Researcher: The target is the carrier domain of nonribosomal peptide synthetase atnA from Emericella nidulans: DPADKLALALSEPISRLLAGDDEAYLETLKGRNIVLSQSGLNSITVVSMRAMIRDKFNADVSIDRLMESTVTIQDVARMIEHGN

The starting nanobody, numbered sequentially like the target, is: QVQLVESGGGLVQAGDSLRLSCAASGRTLSSTIYGWFRQALGKEREFVAVIFRLFGITYYTDSVKGRFTISRDNAKNTVYLQMNSLKPEDTAVYYCARRDRLSGSSIYSVEYNDYWGQGTQVTVSS

Here is the predicted structure of the unmutated complex.
Amino acid sequence: DPADKLALALSEPISRLLAGDDEAYLETLKGRNIVLSQSGLNSITVVSMRAMIRDKFNADVSIDRLMESTVTIQDVARMIEHGN
Amino acid sequence: QVQLVESGGGLVQAGDSLRLSCAASGRTLSSTIYGWFRQALGKEREFVAVIFRLFGITYYTDSVKGRFTISRDNAKNTVYLQMNSLKPEDTAVYYCARRDRLSGSSIYSVEYNDYWGQGTQVTVSS
């Protein structure tokens, strides 16, 4: 499944952004289809997340979409694959 | 200045293999996506395969899945398309493409590719 490959690739950099230096929290996030806004994403870190997605995946997912209450890593992967 | 030059096309028999090469000049960005597209006579250009620079992620159109493999050699700044078990319906001009510009369109889109090669003809006879 194409979206699954992108979601796998997104998992570590997204988890790192959310966890910062908290290695224990990082380990709880890795490999899971987390809801971004409910896993520590905030108005500061969402800017870094958007930049990372632009830099590594050539996709421009808006801050508003990333902050939606139900958006998961899998949802981001679908936006990259199919367009936003 | 980015230039893409395809090579490796030719006339082959059904069941044969060919390897296409795309020599790229200029610096590749971390966001850069390379792809292969093809255009059969009288048809629109269609997506074949794409490779992301990071993570080695690849995607294929359904009709070539399992037969074609896209890969890259970063040292040679070259992208490849290995085409196995070729069929007459694979006959087309094959184009290497590169997308550097950010876009909101899908990874499969012909639109928003910034650079294209001139193409290399692949003809598969029955």

Modeller: All structures and changes in binding here are computed predictions, unconfirmed by measurement.

Researcher: The first design changes the binder's Ser30 to Lys in CDR1, Ile57 to Thr in CDR2 and Ser103 to Thr in CDR3. The starting nanobody has no reliable placement, so their contacts are unknown. Does this retain, exceed or fall short of its predicted binding?

Modeller: It falls short. Its placement is uncertain too, so contacts offer no explanation.

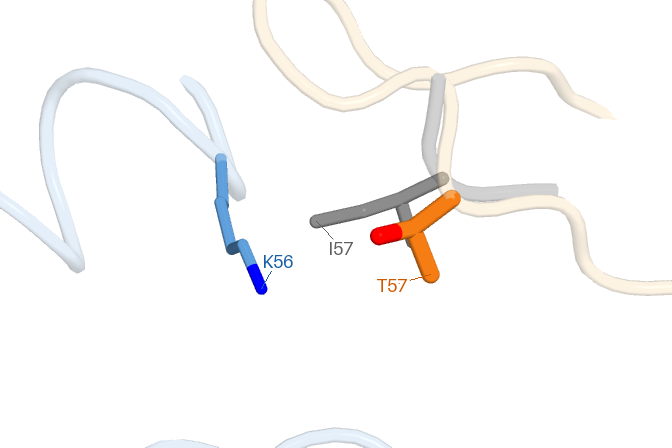
Ile57 to Thr near target Lys56, with the old binder laid onto the new pose; close-ups show old side chains in gray, new ones in orange and target residues in blue. Only one of the repeated predictions is pictured each time, with dashes for its possible hydrogen bonds; a bond that most other predictions lack is treated as absent in the text.

Researcher: Weaker or stronger: the starting binder with Arg99 to Asn and Ser106 to Lys, both in CDR3 and without known partners?

Modeller: Predicted weaker. The pair moves a positive charge along the loop, and no dependable pose emerges.

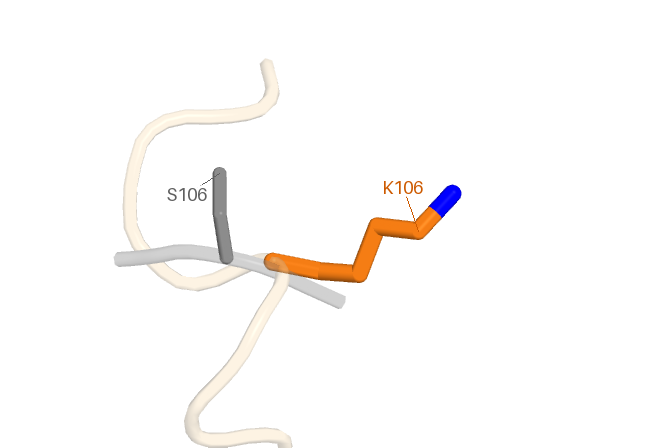
Ser106 to Lys, with the old binder laid onto the new pose and no target residue close enough to draw.

Researcher: Do Ser31 to Asn in CDR1, with Leu102 to Gly and Ile107 to Pro in CDR3, sacrifice binding strength? Their contacts are also undefined.

Modeller: Yes, predicted strength is sacrificed, and the pose stays unresolved. Glycine loosens a backbone and proline restricts it, so CDR3 may change shape, but no single replacement can be blamed.

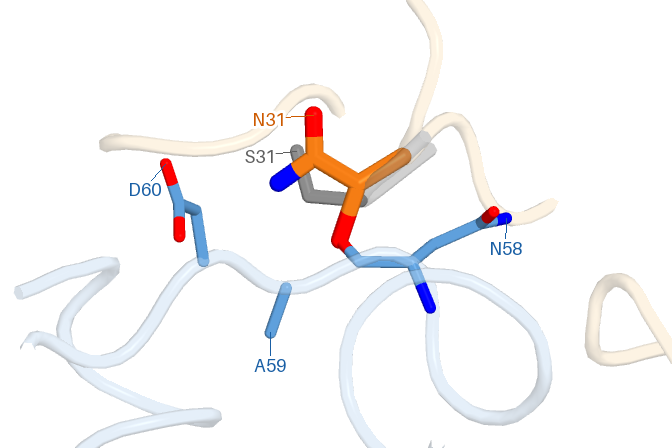
Ser31 to Asn near target Asn58, Ala59 and Asp60, with the old binder laid onto the new pose.

Researcher: What's the verdict on Asp100 to Glu, Ser106 to Val and Tyr108 to Asp, at CDR3 positions with no established contacts?

Modeller: Unfavorable: weaker predicted binding. The loop trades an aromatic ring for extra negative charge, but without a credible pose the cause is unclear.

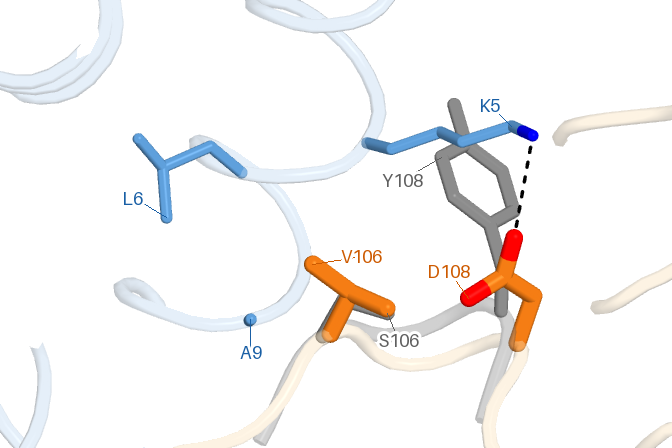
Ser106 to Val and Tyr108 to Asp near target Lys5, Leu6 and Ala9, with the old binder laid onto the new pose.

Researcher: Would Arg99 to Ser, Ile107 to Ala and Tyr108 to Thr, again in the unplaced CDR3, mature affinity?

Modeller: No, they erode predicted affinity. All three side chains shrink, perhaps leaving less surface to bury, and the binder still doesn't settle.

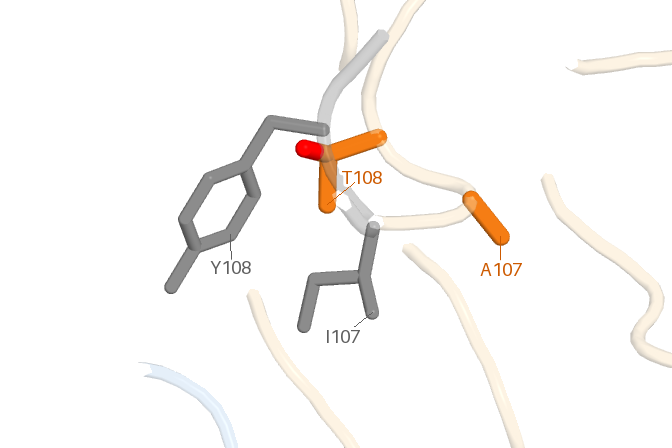
Ile107 to Ala and Tyr108 to Thr, with the old binder laid onto the new pose and no target residue within drawing range.

Researcher: Take Phe52 to Ile in CDR2 and Arg101 to Thr in CDR3, neither with assigned contacts. How does that compare with the running best?

Modeller: Its predicted binding falls short, with no trustworthy pose to say why. The starting nanobody remains the running best.

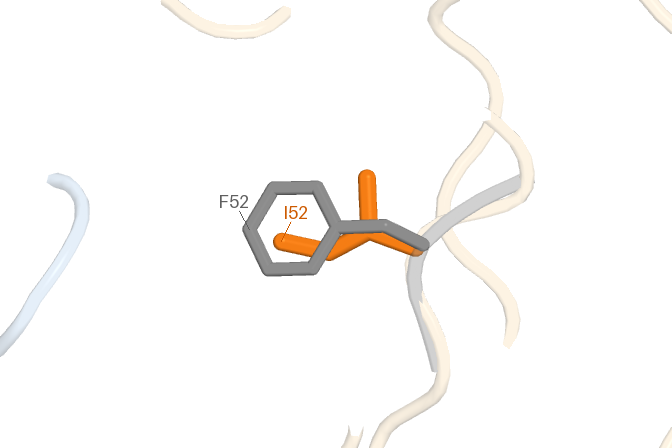
Phe52 to Ile, with the old binder laid onto the new pose and no target residue near enough to show.

Researcher: Weaker or stronger with Ser31 to Asn in CDR1, Tyr59 to Ile in CDR2 and Ser105 to Gly in CDR3? The old contacts are again unknown.

Modeller: Predicted much stronger, and a clear pose appears. Ile59 packs against the target's helical Pro2 and Leu6, a plausible match of nonpolar surfaces. Asn31 grazes target Arg54, Asp55 and Asn58, while Gly105 brushes target His82 and Gly83. The credit can't be divided, and Asn31 also appeared in a losing design. All three carry forward in the new running best.

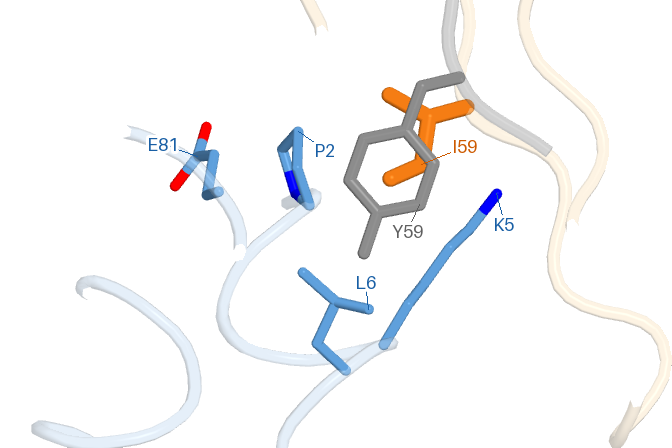
Tyr59 to Ile among target Pro2, Lys5, Leu6 and Glu81.

Researcher: The binder's Ile33 in CDR1 rests against target Asn58, and its Ser106 against target His82. Do Ile33 to Asn and Ser106 to Tyr sacrifice strength?

Modeller: Yes, predicted strength falls sharply and the pose becomes unreliable. Asparagine may pack less well than isoleucine, or tyrosine may be too large beside His82.

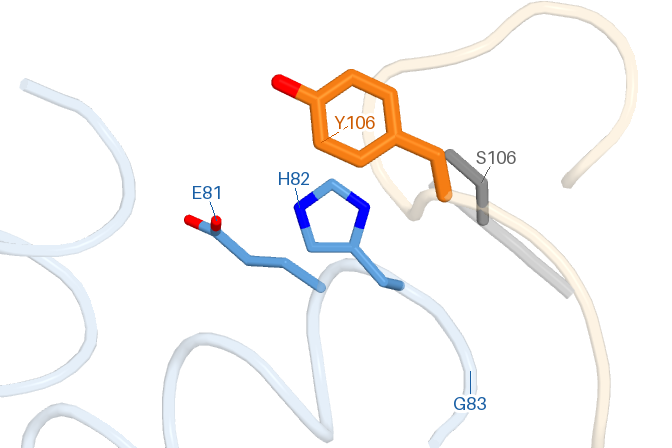
Ser106 to Tyr beside target Glu81, His82 and Gly83.

Researcher: The binder's Phe52 packs on target Leu6 and Phe57, and its Phe55, also in CDR2, on target Ala9, Lys56 and Phe57. Its Ser103 lightly touches the target loop from Asn58 to Asp60. What's the verdict on Phe52 to Tyr, Phe55 to Ser and Ser103 to Thr?

Modeller: Unfavorable: far weaker predicted binding, with no convincing pose. Both CDR2 replacements bring hydroxyls to a largely nonpolar patch, and serine gives up most of the packing surface. That is a likely cost, though Thr103 may contribute.

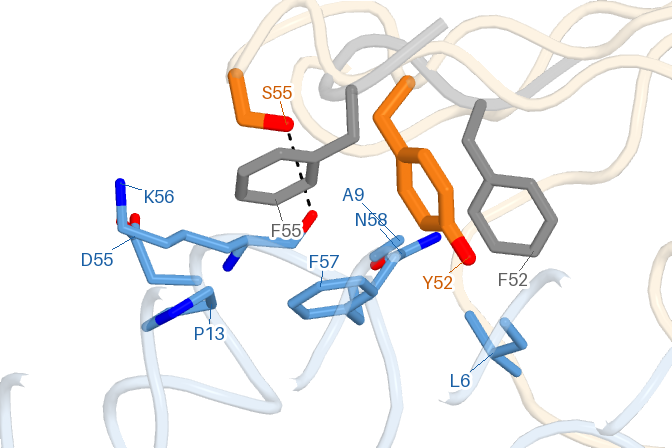
Phe52 to Tyr and Phe55 to Ser, with target residues including Leu6, Ala9, Lys56 and Phe57.

Researcher: Would Arg99 to Lys with Ser103 to Asp be affinity-maturing? The backbone of Arg99 hydrogen-bonds to target Asn58, and Ser103 only skims that loop.

Modeller: Yes, the pair matures predicted affinity and joins the running best. Lys99 keeps that bond and adds hydrogen bonds to the backbone and side chain of Asn58, while Asp103 has no lasting contact. Elsewhere, the binder's Tyr108 gains packing on target His82, and its Ile57 loses target Leu6 and Phe57. Lysine's compact amino group may reach Asn58 better than arginine's broad tip, but an indirect effect of Asp103 is possible.

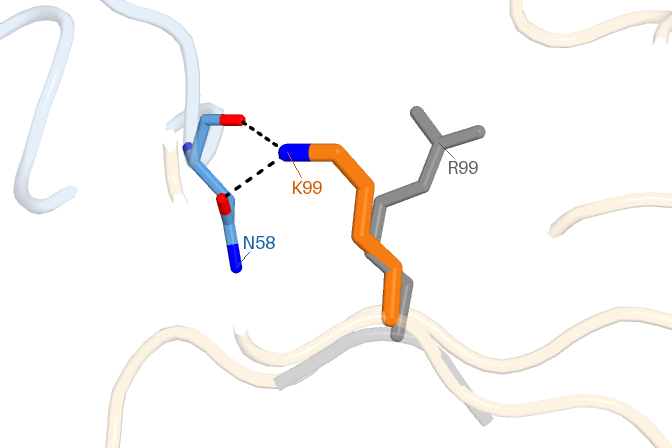
Arg99 to Lys beside target Asn58.

Researcher: The binder's Phe55 now packs only on target Ala9. Does Phe55 to Val retain, exceed or fall short of the running best's binding?

Modeller: It exceeds it in the prediction, so Val55 carries forward. Valine packs on target Ala9, Lys56 and Phe57, bridging two helices. A short, branched hydrophobic side chain probably sits between them more easily than a ring does in this design.

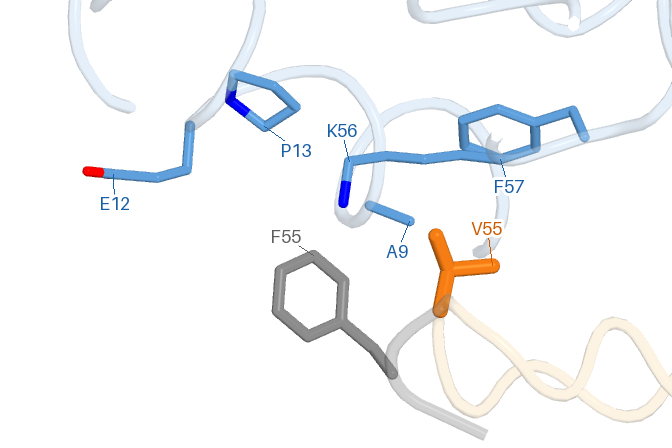
Phe55 to Val among target Ala9, Glu12, Pro13, Lys56 and Phe57.

Researcher: The binder's Ile59 lies on target Pro2 and Leu6. Its Ser106 packs on target His82 and shares a backbone hydrogen bond with it, and its Tyr112 in CDR3 grazes target Asn58. Weaker or stronger with Ile59 to Trp, Ser106 to Asp and Tyr112 to Phe?

Modeller: Predicted much weaker, and the placement turns uncertain. Tryptophan may crowd the first helix, or aspartate may be unwelcome near the target's acidic Glu81. The lost hydroxyl of Tyr112 could matter too.

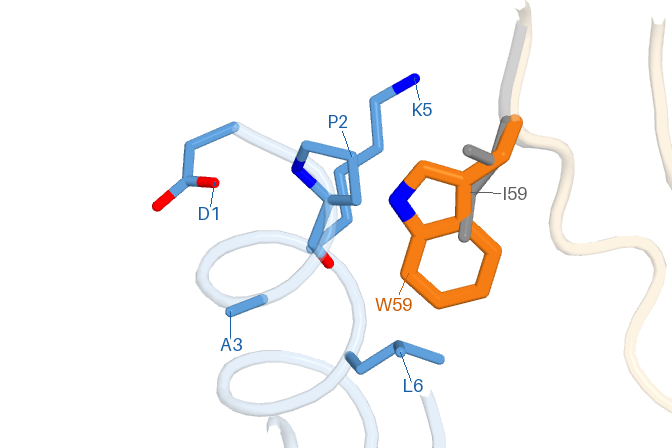
Ile59 to Trp near target Pro2, Lys5 and Leu6, with the variant laid onto the earlier design's pose.

Researcher: The binder's Asn31 hydrogen-bonds to the backbone of target Arg54, packs on Asp55 and Asn58, and bonds to Asn58 through its own backbone. Its Phe52 contacts target Leu6, Phe57 and Ile80, and its Val55 target Ala9, Lys56 and Phe57. Do Asn31 to Ser, Phe52 to Tyr and Val55 to Phe sacrifice strength?

Modeller: Yes, a great deal of predicted strength. Ser31 loses the Arg54 bond and the packing on Asn58, Tyr52 loses Ile80, and Phe55 keeps only Ala9. The binder's Lys99 also loses its added bonds to Asn58, and its Ile57 leaves target Lys5. Serine may be too short and tyrosine too polar, but only the preference for valine has been seen in isolation.

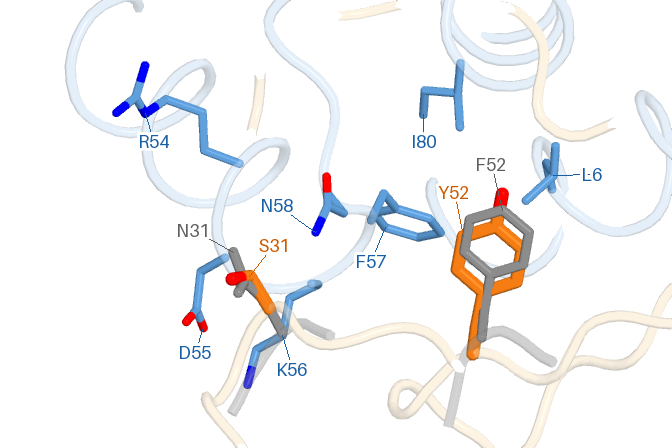
Asn31 to Ser and Phe52 to Tyr, with target residues including Leu6, Arg54, Asp55, Phe57, Asn58 and Ile80.

Researcher: What's the verdict on Ile33 to Tyr and Gly105 to Leu? Ile33 packs on target Asn58, and Gly105 just reaches target His82 and Gly83.

Modeller: Unfavorable: predicted binding is far weaker, without a dependable pose. Both add bulk, and leucine also limits the backbone angles that glycine allows. The earlier design with Asn33 lost too, so isoleucine's shape and nonpolar character may both matter, though neither replacement came alone.

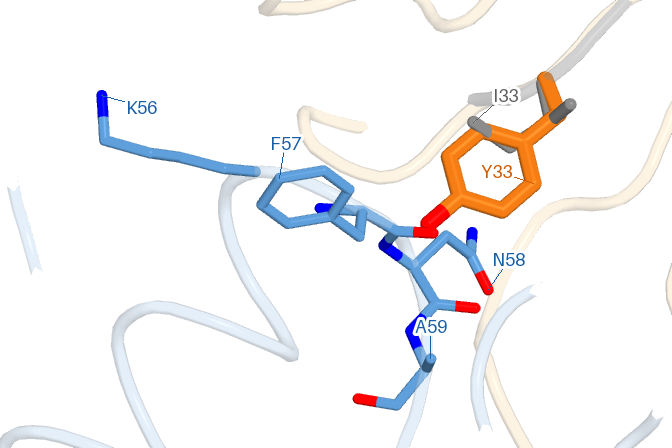
Ile33 to Tyr near target Lys56, Phe57, Asn58 and Ala59, with the variant laid onto the earlier design's pose.

Researcher: Would Asn31 to Lys alone mature affinity? Asn31 engages the target's Arg54 backbone, Asp55 and Asn58.

Modeller: No, it erodes predicted affinity. Lys31 keeps the packing and backbone bond with Asn58 but loses Arg54 and Asp55, forming no salt bridge with the aspartate. The binder's Asp100 also loses its backbone bond to Asn58. Since neither serine nor lysine makes the Arg54 bond, the length and geometry of asparagine's amide probably matter.

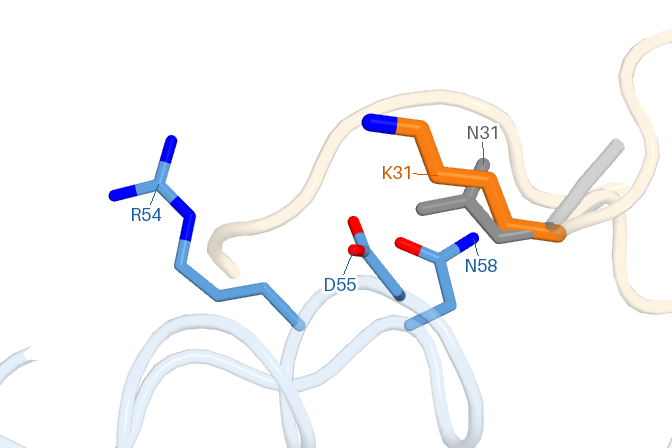
Asn31 to Lys beside target Arg54, Asp55 and Asn58.

Researcher: The binder's Leu29 in CDR1 has no persistent contact, and its Ile57 packs on target Lys5 and Ala9. Its Tyr108 hydrogen-bonds to target Glu81 and packs on Glu81 and His82. How do Leu29 to Asn, Ile57 to Ser and Tyr108 to Ser compare with the running best?

Modeller: They fall far short in predicted binding, and the pose is no longer reliable. The serines probably strip packing from two separate patches, while Asn29 could disturb CDR1 itself.

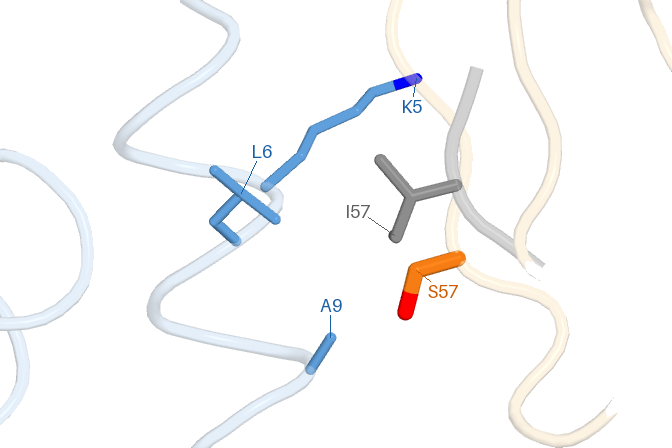
Ile57 to Ser beside target Lys5, Leu6 and Ala9.

Researcher: Which design is best overall, and what does this target want?

Modeller: The best combines Ser31 to Asn, Phe55 to Val, Tyr59 to Ile, Arg99 to Lys, Ser103 to Asp and Ser105 to Gly. It has a confident modelled interface and far stronger predicted binding than the start: QVQLVESGGGLVQAGDSLRLSCAASGRTLSNTIYGWFRQALGKEREFVAVIFRLVGITIYTDSVKGRFTISRDNAKNTVYLQMNSLKPEDTAVYYCARKDRLDGGSIYSVEYNDYWGQGTQVTVSS

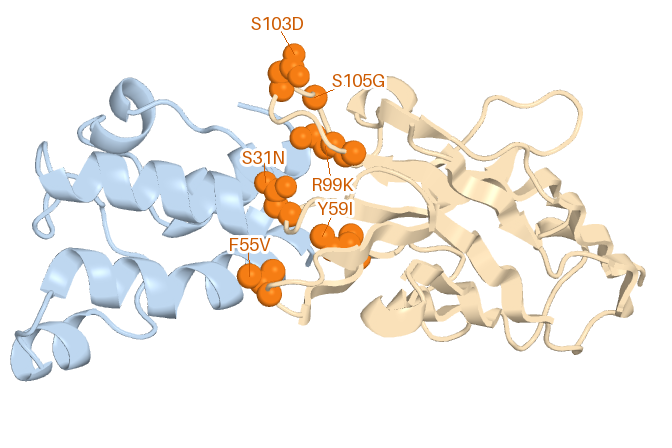
The whole final complex, with the target pale blue, the binder pale orange and side chains that differ from the start as orange spheres.

Modeller: The predictions favor a polar network around target Asn58. The binder's Asn31, Lys99 and Asp100 hydrogen-bond to it, with Ile33 and Leu102 packing alongside. Position 31 prefers an amide that also reaches the target's Arg54 backbone.

They favor nonpolar CDR2 side chains on the target's helices: Phe52 against Leu6, Phe57 and Ile80, a compact Val55 against Ala9, Lys56 and Phe57, Ile57 against Lys5 and Ala9, and Ile59 against Pro2 and Leu6. In CDR3, the backbones of Ser106 and Ile107 pair with target His82 and Glu81, while Tyr108 supplies a ring for packing and a hydrogen bond to Glu81.

The clearest things to avoid in the binder are lysine at 31 and phenylalanine at 55. On the less certain evidence of combined replacements, the predictions also disfavor polar side chains at 33, 52, 55 and 57, extra bulk at 59, 105 and 106, and loss of the ring at 108.